# Pairing charges and covering rings on a formaldehyde-activating enzyme

A surface that mixes exposed aromatic rings with acidic and basic loops poses a double problem. A binder has to cover the nonpolar atoms without stranding the charges beside them, since a charged group that loses its water needs another partner. The glutathione-dependent formaldehyde-activating enzyme from Roseovarius presented such a surface to a 78-residue minibinder. All structures and outcomes described here were computed, with each predicted complex judged at its interface, and none was measured.

Target sequence: MIKGACLCGAVAFRLEGKARDILGCHCGQCRKQSGFYWAATSVADEGLVMERDDGLAWFQSSQMARRGFCKICGSGLFWKPEDAPRTVVAAASLEPGHGLKMTAHVFLEDKGDYYEIGDGLPQFARFSGGENA

Starting binder: DKYEDLKRRLAEAGYNGLTEKEAERFIRRLEKLAAMEGITERERERELEMMYQMNFDVDPDVSITREKFVEVMREFMQ

Folding the sequences together gives this model.
Amino acid sequence: MIKGACLCGAVAFRLEGKARDILGCHCGQCRKQSGFYWAATSVADEGLVMERDDGLAWFQSSQMARRGFCKICGSGLFWKPEDAPRTVVAAASLEPGHGLKMTAHVFLEDKGDYYEIGDGLPQFARFSGGENA
Amino acid sequence: DKYEDLKRRLAEAGYNGLTEKEAERFIRRLEKLAAMEGITERERERELEMMYQMNFDVDPDVSITREKFVEVMREFMQ
């Protein structure tokens, strides 16, 4: 069980069940909303348990997905693809000690020009296990 | 029947475990994707790849590859 929250605490949650290894996503939406690339894990929808949702708001970021954030402090927390069984959760919102590690970079075809990646992790043009960047 | 067609196509590609709930999710998402206006071919392919990721990413026993799954979804959507 892993706990997480936004910056101000108005959105708080726990993750139950298996959480995926963290992936760094370099797609345009992830960069615009986070200000960098966005490192995130995922759990099954039933494994995301809200403990406080006073600040939780959603932005329909495409016809196929919405993004959850705290309307009070601005923290980007969730990406929820419509009609899919999992929710993607910001790694930075998780309390320390969760044991998850970032294991790859994805959507490098859309990488920003303001940074370099020097961590030696696998880099994929799109999804992990696909074409290398 | 769309469910039986999808089940058959996935079985031929190596995925025999399609549940009714999975099929409903896949069909709803594919129908939405097919109806989207202004979507590029690249964007369409990304959505199909994302379906694989969100449904099979944590399943160590999954019998279908990303490439095969995307091919089946693309053909079914047509």

The binder faced the target mainly with helices 2 and 3. Helix 2 lay against the target's loops at Q63–M64 and E82–P85. Helix 3 crossed the rings of W79, F107 and F127, and the binder loop after it approached the target's R20 and R86. Each mutant was built on, and compared with, the best design so far, called the reference. Mutations always refer to the binder.

## Helix 3 and the aromatic patch

When introduced into the starting binder, R28F+E49N+M50F was predicted to impair binding severely. No reliable arrangement of the complex emerged. In the reference, binder R28 on helix 2 had formed a salt bridge with target D83, while on helix 3, E49 had paired with target R126 and M50 had rested on W79 and F127. The mutant removed these ion pairs and put a rigid ring in place of a flexible chain. Any of the changes could have been responsible, and the starting design remained the reference.

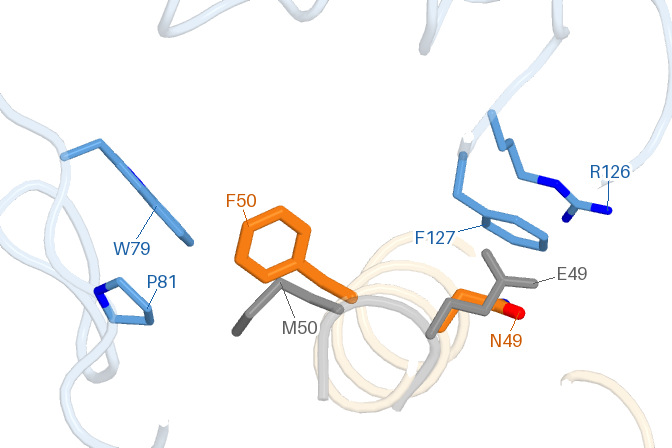
M50F and E49N near target W79, P81, R126 and F127, with old side chains in gray, new ones in orange and target residues in blue. The close-ups each come from a single predicted structure, whose polar contacts are dashed; the discussion ignores those that don't recur across predictions.

M50V alone gave what was likely a better binder than the reference. Methionine had touched target W79 and F127, whereas valine touched W79 and P81. A short, branched side chain has less freedom to lose on binding, and it may have fitted more neatly against the tryptophan and proline. M50V was carried forward.

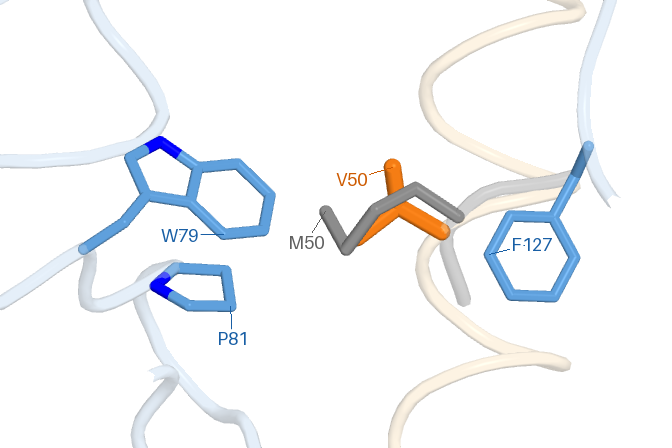
M50V beside target W79, P81 and F127.

Predicted binding under R46Y+N55D+D57N was greatly improved. On helix 3, binder R46 had lain against target F107 and paired with D110. Tyrosine gave up the salt bridge but reached both F107 and F127, plausibly a good exchange among exposed rings. D55 kept the contact that asparagine had made with target P85, and position 57, in the following loop, still only grazed S128. Elsewhere, binder K32 gained a hydrogen bond to the backbone of Q63, R29 traded its backbone hydrogen bond with E82 for a packing contact, and R42 settled against R126. The tyrosine offered the clearest explanation, although this mutant could not apportion credit. All three mutations entered the reference.

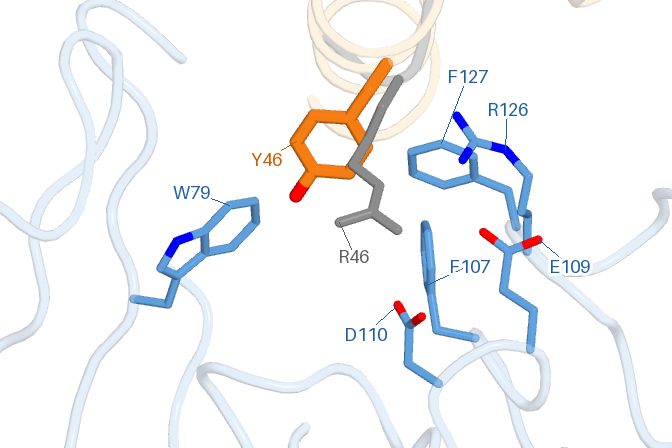
R46Y among target W79, F107, E109, D110, R126 and F127.

Once E45T was made, the modelled interaction with the target stayed about as it was in the reference. Neither glutamate nor threonine at this helix 3 position made a lasting contact with the target. Binder R42 stopped leaning on target R126, with no evident cost. The mutation was not kept at this stage.

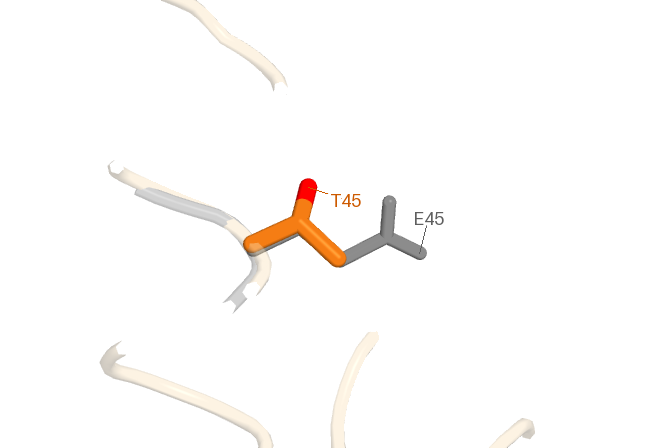
E45T, with no target residue near enough to be drawn.

For this binder, R42Y+E49F+M54W was predicted to hinder binding badly. The complex could no longer be placed with confidence. Binder R42 and E49 had formed salt bridges with target E109 and R126, respectively, and aromatic replacements could preserve neither. Binder M54 had nestled among target P81, A84, R86 and V88, where tryptophan may have been too bulky. The causes could not be separated, and the reference stood.

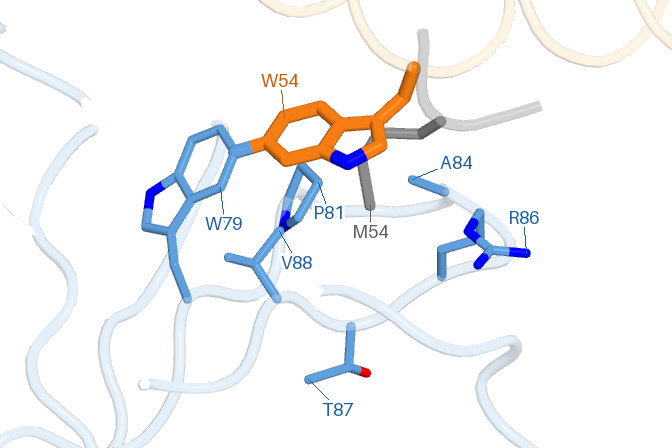
M54W near target W79, P81, A84, R86, T87 and V88.

## The loop after helix 3 and the target's arginines

When introduced into the reference, E20Q+E45T+V58D was predicted to improve binding. Binder positions 20, on helix 2, and 45 had no steady contact with the target before or after, and R42 again drew away from target R126. In the loop, binder V58 had touched target R20 and R86 without answering their charge. Aspartate stayed against R20 and formed a salt bridge with R86. Since E45T alone had been neutral, this new ion pair was the likeliest source of the gain, though V58D was never tested by itself. The triple mutant became the reference.

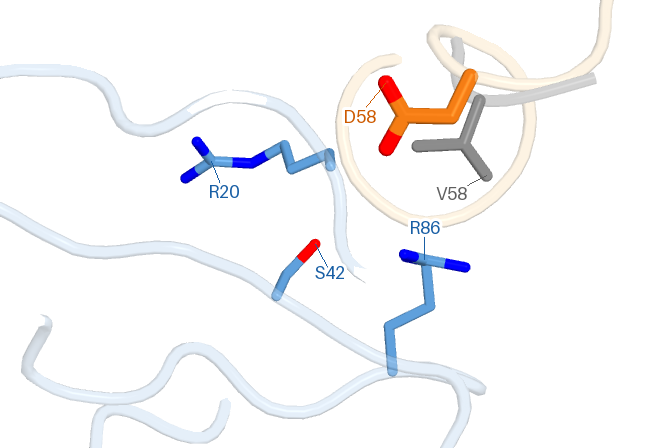
V58D near target R20, S42 and R86.

## Helix 2 and the acidic loop

R28K+R29F+E47R gave what was likely a far poorer binder than the reference. No dependable model of the complex was obtained. Binder R28 had paired with target D83, R29 had stretched along M64, E82 and D83, and E47 on helix 3 had touched M64. The mutant shortened one basic side chain, removed the charge of its neighbour, and reversed the charge at 47. It may have disturbed both the shape and the electrostatics of this region, and it was discarded.

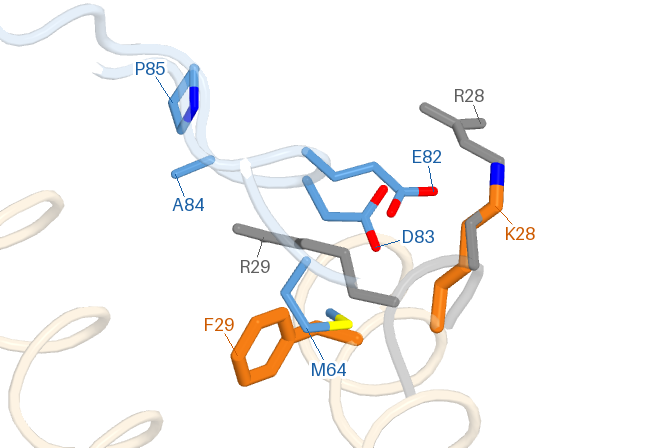
R29F and R28K facing target M64, E82, D83, A84 and P85.

Predicted binding under K32L was impaired. On helix 2, lysine had done two jobs: its hydrocarbon stem lay against target M64 and E82, while its amino group formed a salt bridge with E82 and a hydrogen bond to the backbone of Q63. Leucine preserved the packing but lost the polar interactions. The comparison suggested that the charged tip mattered, and K32 was retained.

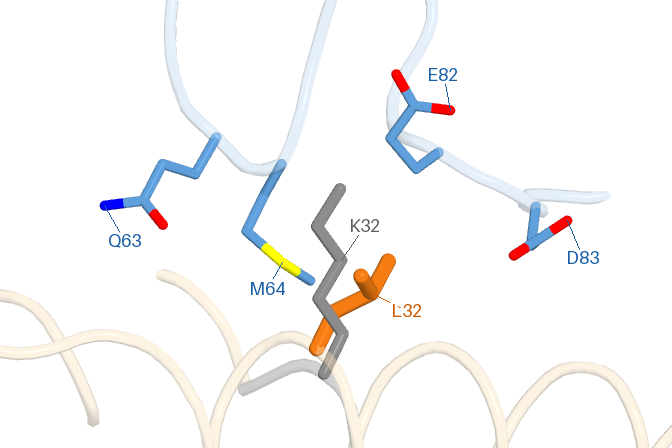
K32L beside target Q63, M64, E82 and D83.

Once R25K was made, the modelled interaction was severely undermined. This single change on helix 2 preserved the positive charge, yet it left no trustworthy binding arrangement. In the reference, binder R25 had simply rested against target P85. Arginine's greater reach and flat guanidinium group may have suited the proline, but so modest a contact did not explain so large an effect. R25 stayed.

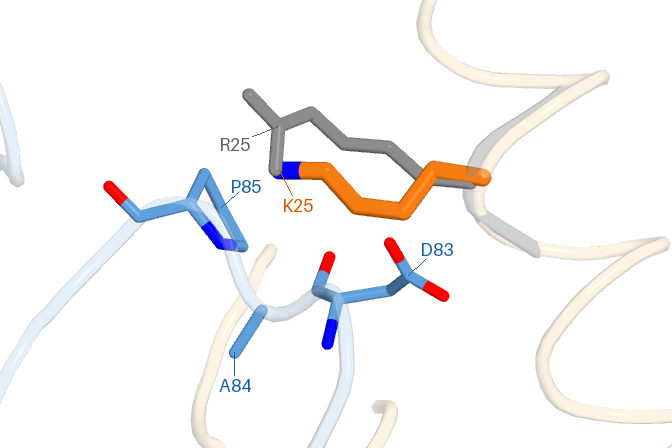
R25K, overlaid on the reference's pose, near target D83, A84 and P85.

For this binder, R28K+R29K+M51L was expected to hinder binding greatly. Again the position of the binder on the target was uncertain. Binder M51, on helix 3, had only brushed target M64, whereas the arginines had engaged D83 and, in the case of R29, M64 and E82 as well. Lysine is shorter and offers fewer hydrogen-bonding geometries, so charge alone may not have been enough here. A contribution from M51L could not be excluded, and none of the mutations was kept.

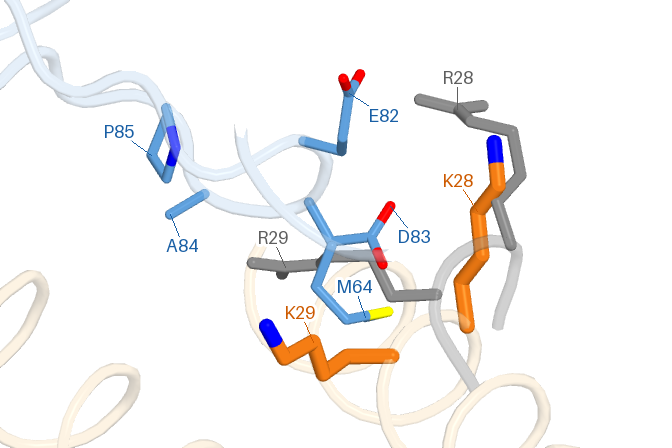
R29K and R28K opposite target M64, E82, D83, A84 and P85.

When introduced alone, R29Y was predicted to impair binding. Tyrosine still lay against target M64 and E82 but no longer touched D83. Its neighbours were affected too: binder R28 lost its packing against D83, and K32 its packing against E82. A rigid, neutral ring apparently followed this acidic loop less well than arginine did, and R29 was retained.

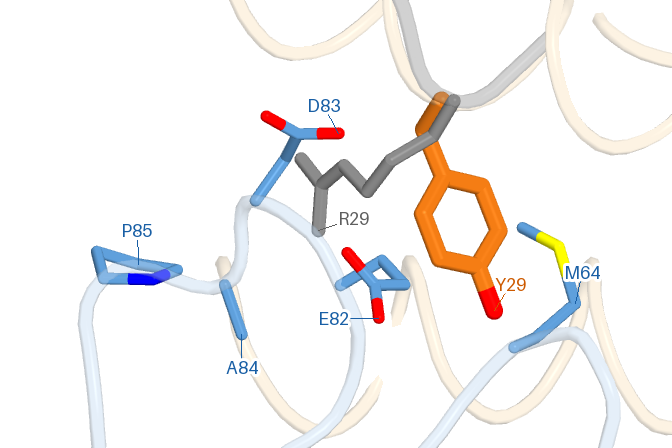
R29Y beside target M64, E82, D83, A84 and P85.

R28E+E47Q+E49I gave what was likely a much weaker binder than the reference. The prediction did not settle on a credible complex. R28E placed a negative charge where arginine had paired with target D83, and E49I removed the partner of target R126. E47Q was a milder change beside M64. Charge repulsion and lost ion pairs were plausible causes, though none was isolated, and the reference was unchanged.

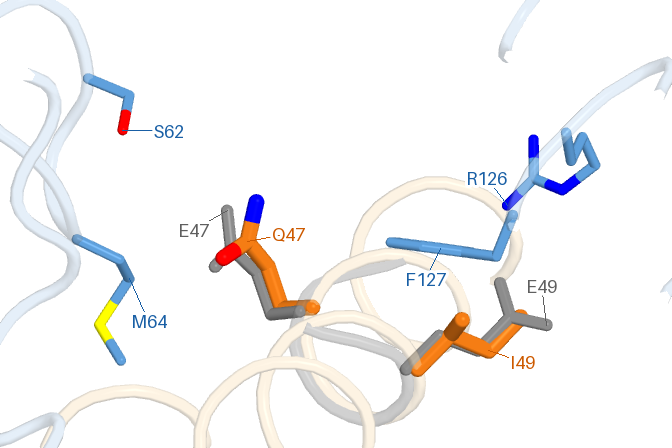
E49I and E47Q, overlaid on the reference's pose, near target S62, M64, R126 and F127.

## Position 46 and its neighbours

Predicted binding under the reversion Y46R was impaired. Arginine recovered its salt bridge with target D110 and still touched F107, but it lost the contact with F127. This single mutation supported the earlier inference that spanning the two phenylalanines was worth more than the ion pair, which may have had to compete with water. Y46 was kept.

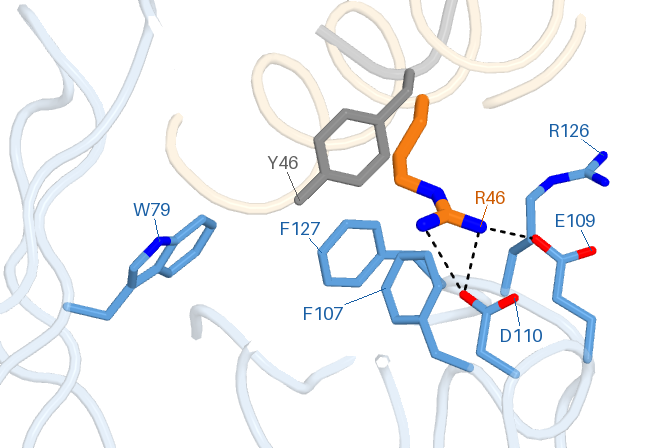
Y46R among target W79, F107, E109, D110, R126 and F127.

Once Y46Q+E49Q+M54Q was made, the modelled interaction was sharply weakened. No convincing complex remained. Glutamine replaced the ring that had covered target F107 and F127, the charge that had paired with R126, and the methionine that had lain among P81, A84, R86 and V88. A neutral polar amide was probably a poor substitute in these roles, although the individual costs were unknown. The mutant was set aside.

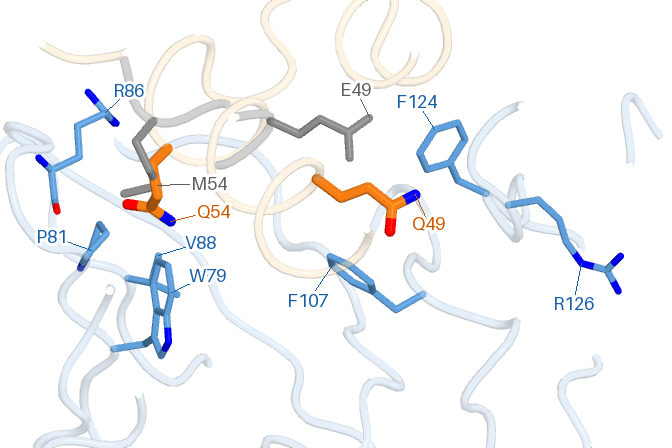
M54Q and E49Q near target W79, P81, R86, V88, F107, F124 and R126.

For this binder, Y46F+V50T+M51I was predicted to hinder binding. Phenylalanine kept target F107 and F127 and also reached W79. Binder V50, which in this reference touched W79, P81 and F127, became a threonine that touched only P81, and I51 lost methionine's faint contact with M64. Elsewhere, binder L33 met M64, R42 paired with D110 and N57 formed a hydrogen bond to R86, while D58 slipped away from target R20. These additions did not yield a net gain. Placing a hydroxyl group in the nonpolar patch at 50 was a plausible cause, but the loss of the tyrosine hydroxyl or the change at 51 could also have mattered. The reference stood.

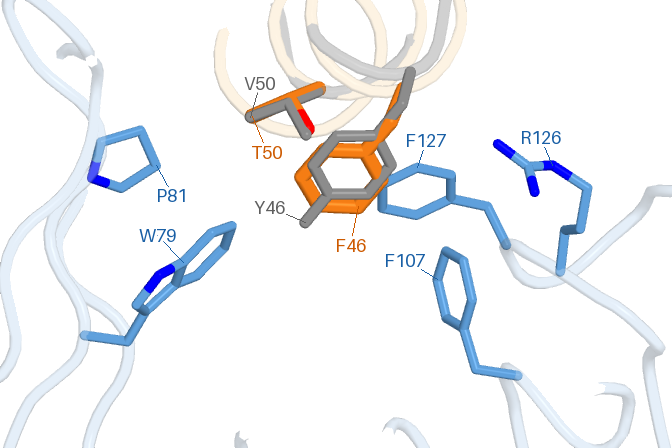
Y46F and V50T beside target W79, P81, F107, R126 and F127.

When introduced into the reference, R29H+Y46K+D58Q was predicted to impair binding severely. The binder could not be reliably positioned. Histidine shortened the side chain that had run along target M64, E82 and D83, lysine removed the ring against F107 and F127, and glutamine removed the charge paired with R86. Other replacements at 29 and 46 had each been unfavorable alone, so several losses may have added up. The mutant was not adopted.

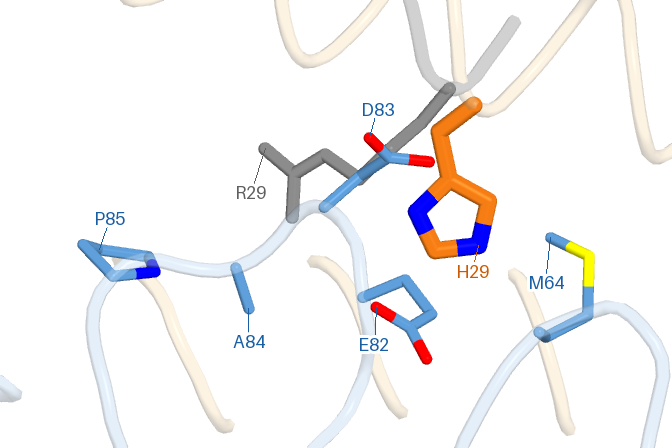
R29H near target M64, E82, D83, A84 and P85.

## The assembled interface

The best design overall was the reference established by E20Q+E45T+V58D. Relative to the start it carried E20Q+E45T+R46Y+M50V+N55D+D57N+V58D. It was predicted to bind far better than the starting binder, and its interface was modelled with confidence.

Final binder: DKYEDLKRRLAEAGYNGLTQKEAERFIRRLEKLAAMEGITERERTYELEVMYQMDFNDDPDVSITREKFVEVMREFMQ

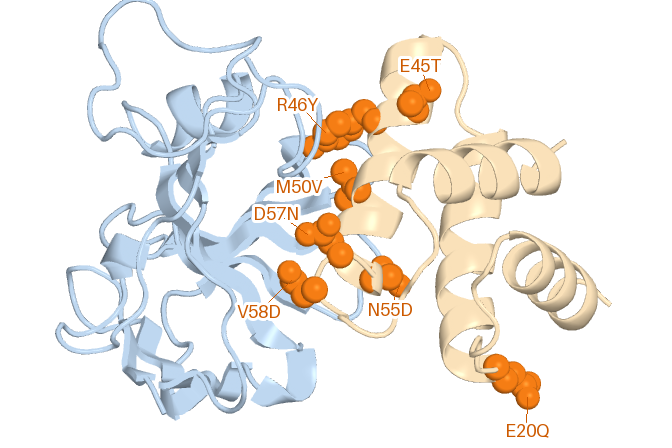
The final complex, with the target in pale blue, the binder in pale orange and side chains that differ from the start as orange spheres.

## What the target asked of a binder

On helix 2, the predictions favored long, basic side chains: arginine at 25 against target P85, arginines at 28 and 29 along the acidic loop, and lysine at 32 reaching E82 and the backbone of Q63. Single mutations supported the choices at 25, 29 and 32, whereas 28 was changed only in combination.

On helix 3, they favored an aromatic ring at 46 spanning target F107 and F127, with tyrosine the best supported, and a compact nonpolar valine at 50 against W79 and P81. Methionine at 54 covered the surface around P81 and V88. Complementary charges bordered this patch, with binder R42 facing target E109, E49 facing R126 and D58 facing R86. The evidence for 42, 49, 54 and 58 came only from combined mutations.

The predictions argued against treating lysine as equivalent to arginine on helix 2, and against trading that helix's charged tips for neutral side chains. With less certainty, they also disfavored breaking the bordering salt bridges and placing bulky rings or polar groups at 50 and 54.